The target was a periplasmic protein from Enterobacterales, and the sequence used may be only one domain of it: MWHTLLNWPWGTVWSAVSALGSIVTVTLGFWAMNVWRRQEALKAKMALKMAVADYSNALSQLPLSLSRNVRIEKRAELRELNHKLNAVNNAFLICEHMLEKYPRVNSGCRSLSVAHKEYIRMRDNSIQAKYICHNILSEQFVFK
The parent sequence at the outset was an 85-residue minibinder: SLEELIEKLMEMTGEPEDDAREIARHIIADVAMAKDEEDARDVVVLFFQANGVFEYSDEEVDEGIRLALEGHPELEARRAAAGHN

A model of the two together, with the target as the first chain:
């Protein structure tokens, strides 16, 4: 009876427990890294969508077309619009590779800067910029 | 001068000469309508930011204002020389 306890492979049992613990730890580490990476991608895409929404809202509060007098009168609001476009561009840069599967969002973000310049320069009204914002916001790219 | 403003805008924004010249005309016209220095600064900053320039010094803005003020008589002289508008 007591010889069975002496012959028990306590070293092997403890090694097996340690090996299992190491496997679990490595597996949890990989799982946690993958979850963290998915959360960072979600955050980046959400930040872009929110930045576009903020830009669109600011654009909606401004006149359809600018004149020189209106551009001077509304200069504070137009500077804020510039900041919101910069926020869109910064969020777009962070999303760089995450948007490869969403070419409409990718091209929309690139085109928005051009449409914004045309509005500020009084070459165009705000319709094109609003349309681009609508197209970006209607795409399902954040959770996919 | 007008050409100096155009060169400054090309350097800062990376825009081609034709676009930089248009930006320069807008800056000159709007600065001429500015009530004070703060309004003139807002004009220059508006166009810097609209063209992607968000990192600029107070000196760069002041130079933009100075060049716009210098370019205004030049634009008026060109307008007068072009005739009857």
């Amino acid at each position: 009876m007591w010889h069975t306890l002496l012959n028990w492979p306590w070293g092997t049992v403890w090694s097996a427990v340690s090996a299992l613990g190491s496997i679990v730890t490595v597996t949890l580490g990989f799982w946690a890294m993958n979850v963290w990476r998915r959360q960072e991608a979600l955050k980046a895409k959400m930040a872009l969508k929110m930045a576009v929404a903020d830009y669109s809202n600011a654009l909606s509060q401004l006149p359809l077309s600018l004149s020189r007098n209106v551009r001077i009168e509304k200069r504070a609001e137009l500077r804020e619009l510039n900041h919101k476009l910069n926020a869109v561009n910064n969020a777009f840069l962070i999303c760089e590779h995450m948007l490869e599967k969403y070419p409409r969002v990718n091209s929309g973000c690139r085109s928005l800067s051009v449409a914004h310049k045309e509005y500020i320069r009084m070459r165009d009204n705000s319709i094109q910029a609003k349309y681009i914002c609508h197209n970006i916001l209607s795409e399902q790219f954040v959770f996919k | 001068s007008l050409e100096e403003l155009i060169e400054k805008l090309m350097e800062m924004t990376g825009e081609p000469e034709d676009d930089a010249r248009e930006i320069a005309r807008h800056i000159i016209a709007d600065v001429a309508m500015a009530k004070d220095e703060e309004d003139a600064r807002d004009v220059v900053v508006l166009f810097f930011q609209a063209n992607g320039v968000f990192e600029y010094s107070d000196e760069e803005v002041d130079e933009g204002i100075r060049l716009a003020l210098e370019g205004h008589p030049e634009l008026e002289a060109r307008r007068a020389a072009a005739g009857h508008n």
The structures and effects described here come from a structure prediction model, not from measurement, and may not reflect real binding.

The first variant carried D19E in helix 2 of the binder, and the substitution was predicted to be advantageous. D19 formed salt bridges with target R121 and R123, and E19 kept both. Binder E15, in a nearby loop, lost its salt bridge with R121 but not the one with target K117. The longer acidic side chain may simply suit this pair of arginines better, although the contact list alone does not show why. E19 was carried forward into the parent sequence.

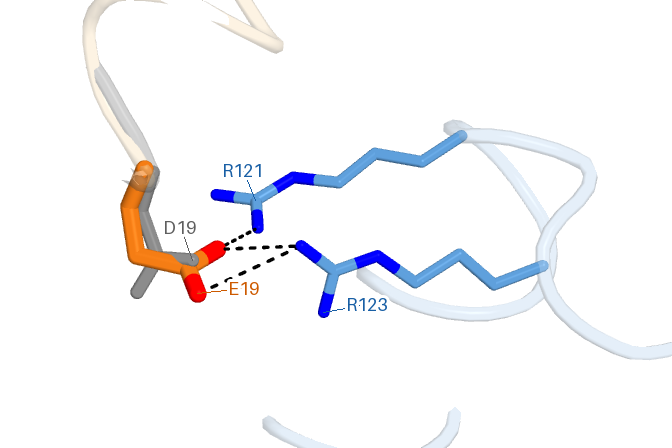
Close-up of D19E, with the old side chain in gray, the new one in orange and target residues R121 and R123 in blue. Here and below, any dashes link polar atoms that lie close in one sampled model; only those that persist from model to model count as bonds in the text.

E22Q, also in helix 2, was predicted to be damaging. In the parent sequence, E22 packed against target R123 and formed a salt bridge with it. Q22 still reached R123, but only through a hydrogen bond. The likely cause is the loss of negative charge, since glutamine is close to glutamate in size but neutral. The parent sequence was kept.

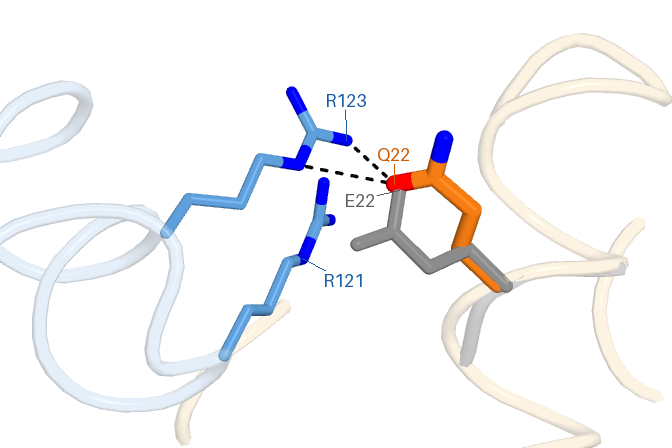
Close-up of E22Q, with target residues R121 and R123.

The next variant combined three substitutions in helix 3, D42N/V45I/A50I, and its predicted binding was strongly reduced. Before the change, D42 packed on target R75 and formed salt bridges with R75 and R79, V45 packed on R79, and A50 packed on I120. The model did not place the variant reliably, so its new contacts cannot be read. Loss of the D42 charge and added bulk at positions 45 and 50 are both plausible causes, but the combination does not separate them. None of the three was retained.

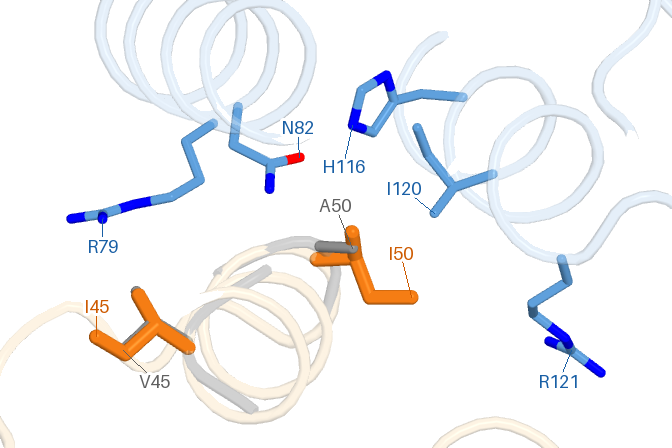
Close-up of A50I and V45I, with target residues R79, N82, H116, I120 and R121.

Q49E in helix 3 was expected to enhance affinity by a large margin. Q49 had only packed on target N82. E49 kept that packing, extended it to target H83, and added a hydrogen bond to H83 and a salt bridge with R79. The substitution placed a negative charge within reach of an arginine, which probably accounts for much of the gain. E49 joined E19 in the parent sequence.

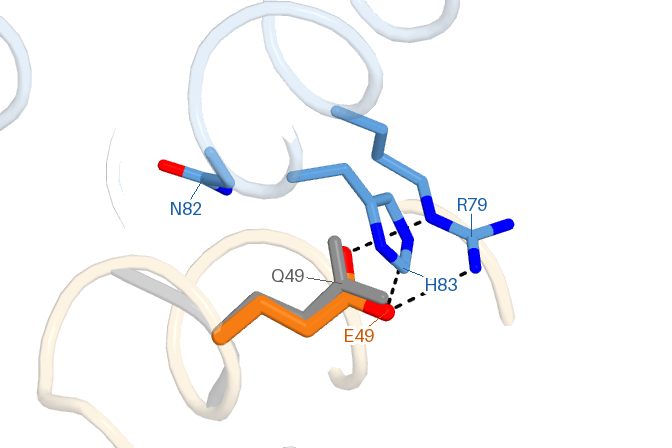
Close-up of Q49E, with target residues R79, N82 and H83.

E22D left predicted binding essentially unchanged. The shorter side chain kept the negative charge, and D22 still formed the salt bridge with target R123. Elsewhere, binder D42 no longer packed on target R75. Retention of the charge is a reasonable explanation for the tolerance. With no clear gain, the substitution was not adopted, and E22 remained in the parent sequence.

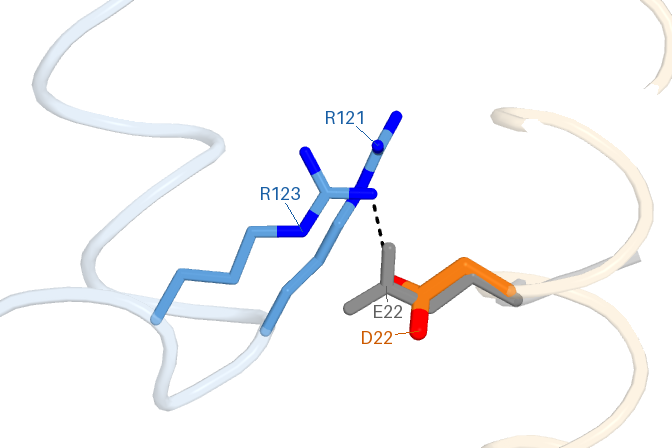
Close-up of E22D, with target residues R121 and R123.

The triple variant E22S/D30N/D39E was predicted to be severely damaging. E22 had been paired with target R123. D30, in helix 2, formed salt bridges with R68 and R71 and packed on I72, while D39, in helix 3, packed on R75 and formed a salt bridge with it. No dependable arrangement was predicted for the variant. Two of its substitutions removed a negative charge facing arginines, which may explain the drop, but the share of each, and of the charge-conserving D39E, is unknown. The parent sequence stayed as it was.

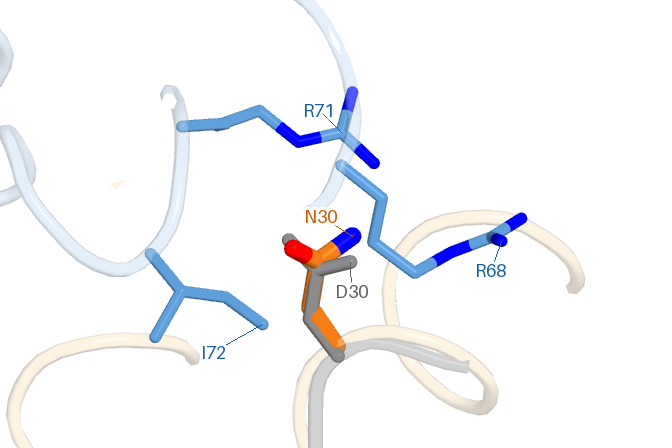
Close-up of D30N, with the variant laid onto the earlier design's pose and target residues R68, R71 and I72.

For L46S/A50G/F54S, predicted binding was again far lower. L46 in helix 3 had packed on target R71, L78 and R79. S46 packed on R75 and R79 instead, while the hydrogen bond from the binder backbone at this position to N82 was preserved. G50 made only marginal contact with N82, H116 and K117, in place of the packing of A50 on I120. In the loop after helix 3, F54 had packed on N82, H83 and N86, whereas S54 had only slight contact with N86. All three side chains became smaller, so lost packing is the probable cause, though not one that can be assigned to a single position. The variant was discarded.

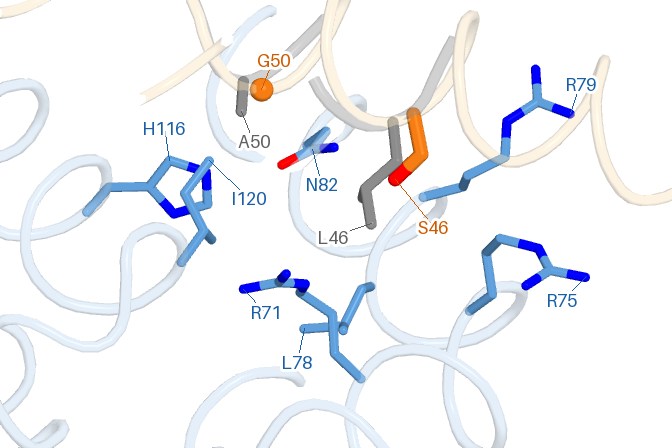
Close-up of L46S and A50G, with target residues R71, R75, L78, R79, N82, H116 and I120.

H26N, in helix 2, was tolerated, with no appreciable predicted change. The H26 side chain formed hydrogen bonds to target R71 and to the backbone of R121, and it packed on both residues. N26 kept the hydrogen bond and the packing at R71 but lost both contacts with R121. Binder L46 also ceased to pack on R71. Asparagine is smaller but still polar, which may be enough at this position. H26 was nevertheless kept in the parent sequence.

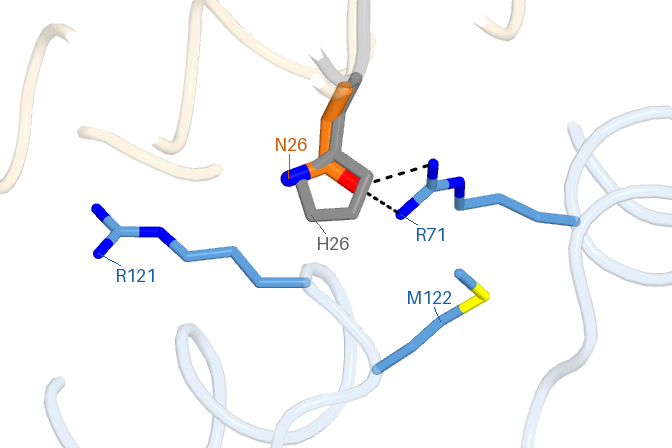
Close-up of H26N, with target residues R71, R121 and M122.

Predicted binding was also unchanged by F54H. H54 packed only on target N86, without the earlier contacts with N82 and H83, and binder E49 lost its packing on H83. Histidine is still an aromatic ring, which might partly compensate, but the reduced contacts do not themselves explain the neutral outcome. The parent sequence retained F54.

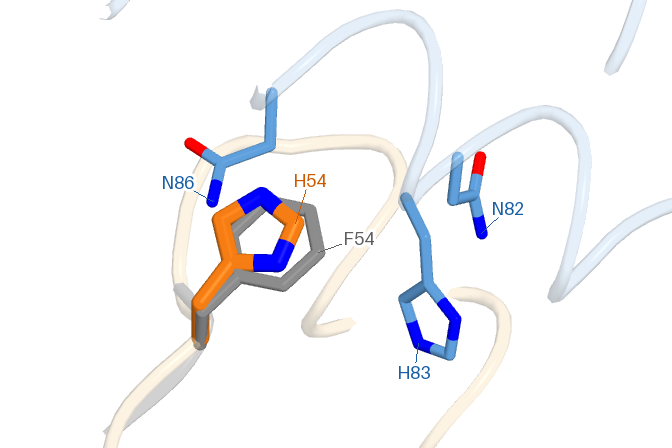
Close-up of F54H, with target residues N82, H83 and N86.

N51I, a single substitution in helix 3, was expected to reduce affinity drastically. N51 had formed a hydrogen bond to target R121; I51 had no such bond and only grazed K117. Packing of binder I23 on R121 and of L46 on R71 disappeared as well. Isoleucine cannot form a side-chain hydrogen bond, and a greasy residue is probably a poor neighbor for this charged patch. N51 was kept.

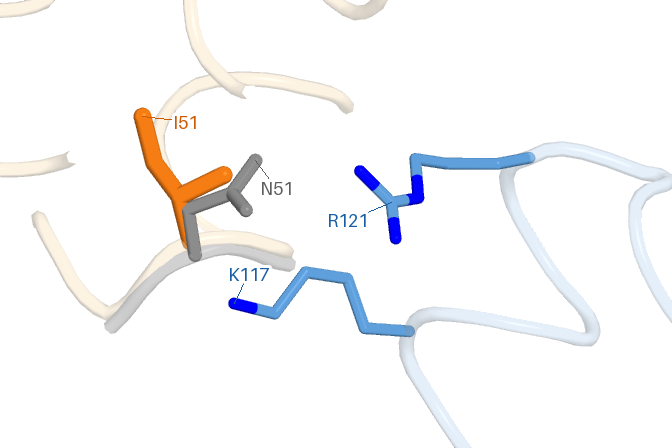
Close-up of N51I, with target residues K117 and R121.

L46F was predicted to be neutral. F46 packed on the same target residues as L46, namely R71, L78 and R79, and also on R75 and I120, and the backbone hydrogen bond to N82 remained. E49 gained packing on R79. Against this, binder D42 lost its salt bridges with R75 and R79 and its packing on R75. The extra aromatic packing may have offset those losses. L46 stayed in the parent sequence.

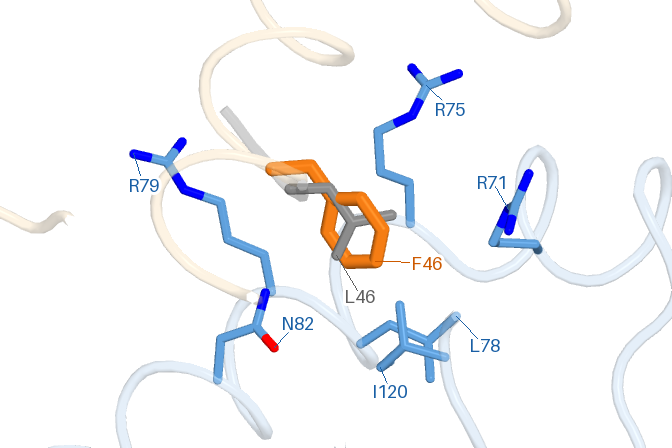
Close-up of L46F, with target residues R71, R75, L78, R79, N82 and I120.

E19L was predicted to be damaging. It replaced the salt bridges of E19 with target R121 and R123 by a faint contact with R121. Two neighboring binder contacts with R121 were lost too: the packing of I23 and the hydrogen bond of N51. Leucine carries no charge to pair with the arginines, which is the simplest explanation. E19 was retained.

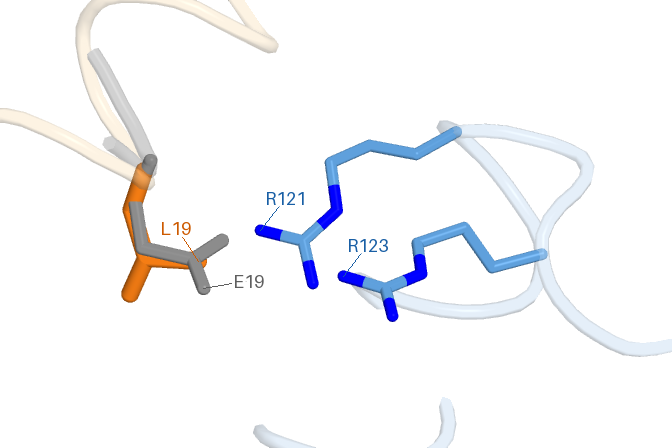
Close-up of E19L, with target residues R121 and R123.

Predicted binding was also greatly reduced by E19Q/D30S/E49D. The parent residues had formed salt bridges with R121 and R123 (E19), with R68 and R71 (D30), and with R79 (E49) on the target. The variant had no trustworthy predicted placement. Two acidic side chains were neutralized, which probably weakened the pairing with arginine, while E49D kept its charge but shortened the side chain. Their individual effects cannot be separated, and none was carried forward.

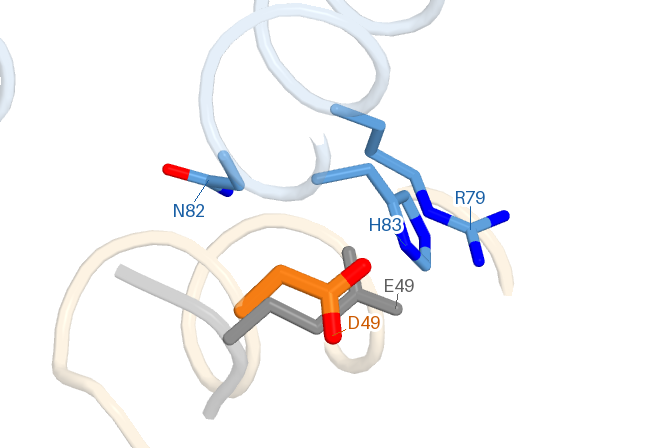
Close-up of E49D, with the variant laid onto the earlier design's pose and target residues R79, N82 and H83.

M33Q in helix 2 was tolerated, with predicted binding about level with the parent sequence. Both M33 and Q33 packed on target R68 and I72. Glutamine is similar in length to methionine, which may be why the contacts survived the change in polarity. M33 was not replaced.

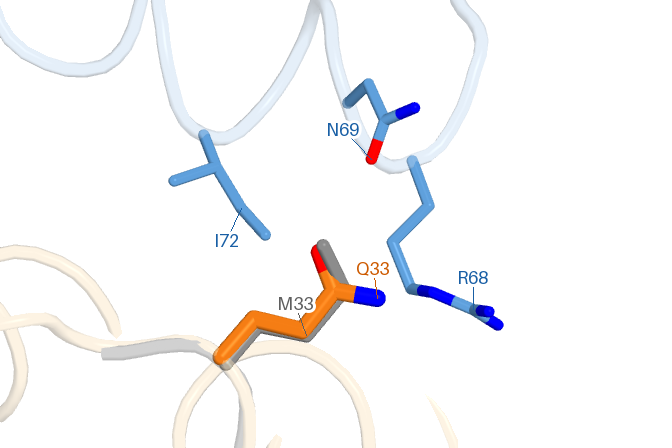
Close-up of M33Q, with target residues R68, N69 and I72.

The helix 2 combination E22D/H26N/A29G was predicted to be advantageous. D22 formed salt bridges with both R121 and R123 of the target, whereas E22 had paired with R123 alone. N26 kept its hydrogen bond to R71 and its packing there, without the former contacts to R121. G29 lay only loosely against R68, on which A29 had packed. The additional acidic pairing may have contributed, but E22D and H26N had each been neutral alone, and A29G was not tested separately, so the gain belongs to the combination. All three substitutions entered the parent sequence.

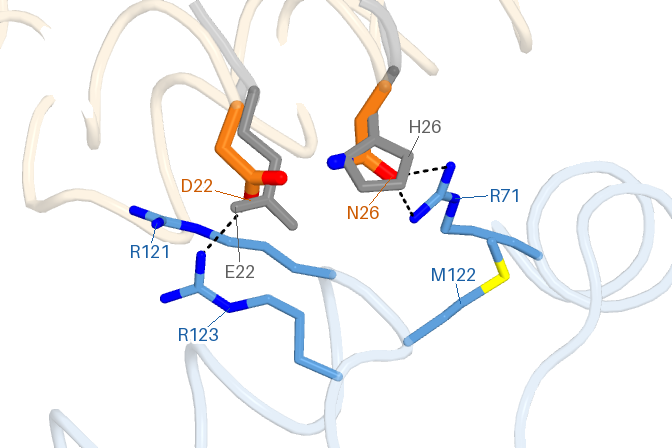
Close-up of H26N and E22D, with target residues R71, R121, M122 and R123.

M33E/L46F/E59A left predicted binding unchanged. E33 packed on target I72 but no longer on R68. F46 again packed on R71, R75, L78, R79 and I120 and kept the backbone hydrogen bond to N82. Position 59, in helix 4, had no steady target contact before or after the change. Packing by binder D30 on I72, and by D39 and D42 on R75, was lost. The broader contact of F46 may have balanced these losses, but the combination leaves this open. The parent sequence was not altered.

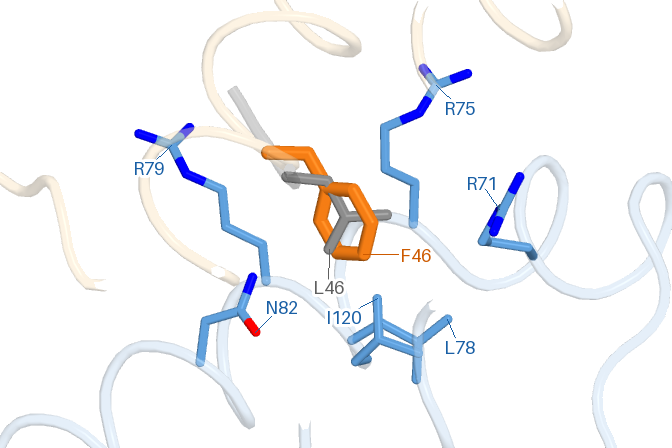
Close-up of L46F, with target residues R71, R75, L78, R79, N82 and I120.

The best design therefore carried D19E, E22D, H26N, A29G and Q49E, and its predicted binding was far better than that of the starting sequence: SLEELIEKLMEMTGEPEDEARDIARNIIGDVAMAKDEEDARDVVVLFFEANGVFEYSDEEVDEGIRLALEGHPELEARRAAAGHN

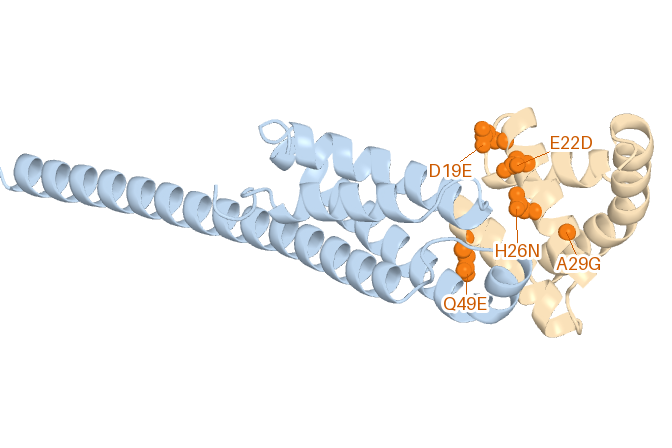
The whole final complex, with the target in pale blue, the binder in pale orange and the side chains that differ from the start as orange spheres.

The predictions favor a binder that meets this arginine-rich surface with well-placed acidic side chains. At position 19, glutamate was preferred to aspartate, and leucine was unfavorable. Position 22 needs a negative charge: aspartate and glutamate were equivalent when compared singly, while glutamine was worse. At position 49, glutamate was much better than glutamine; aspartate appeared only in a damaging combination. D30, D39 and D42 also pair with target arginines, and are best kept, although their replacements were never tested alone.

Between these charges, position 46 calls for a large hydrophobic side chain, either leucine or phenylalanine. Position 54 accepted phenylalanine or histidine. Serine at both positions, together with A50G, was strongly unfavorable. Small A50 and V45 are prudent choices, but the evidence comes only from combinations. N51 should keep its polar side chain facing R121, since isoleucine there was severely damaging by itself. Positions 26 and 33 were more permissive. The main things to avoid are neutralizing the acidic residues that face arginines, placing a greasy side chain at position 19 or 51, and trimming several packing residues at once.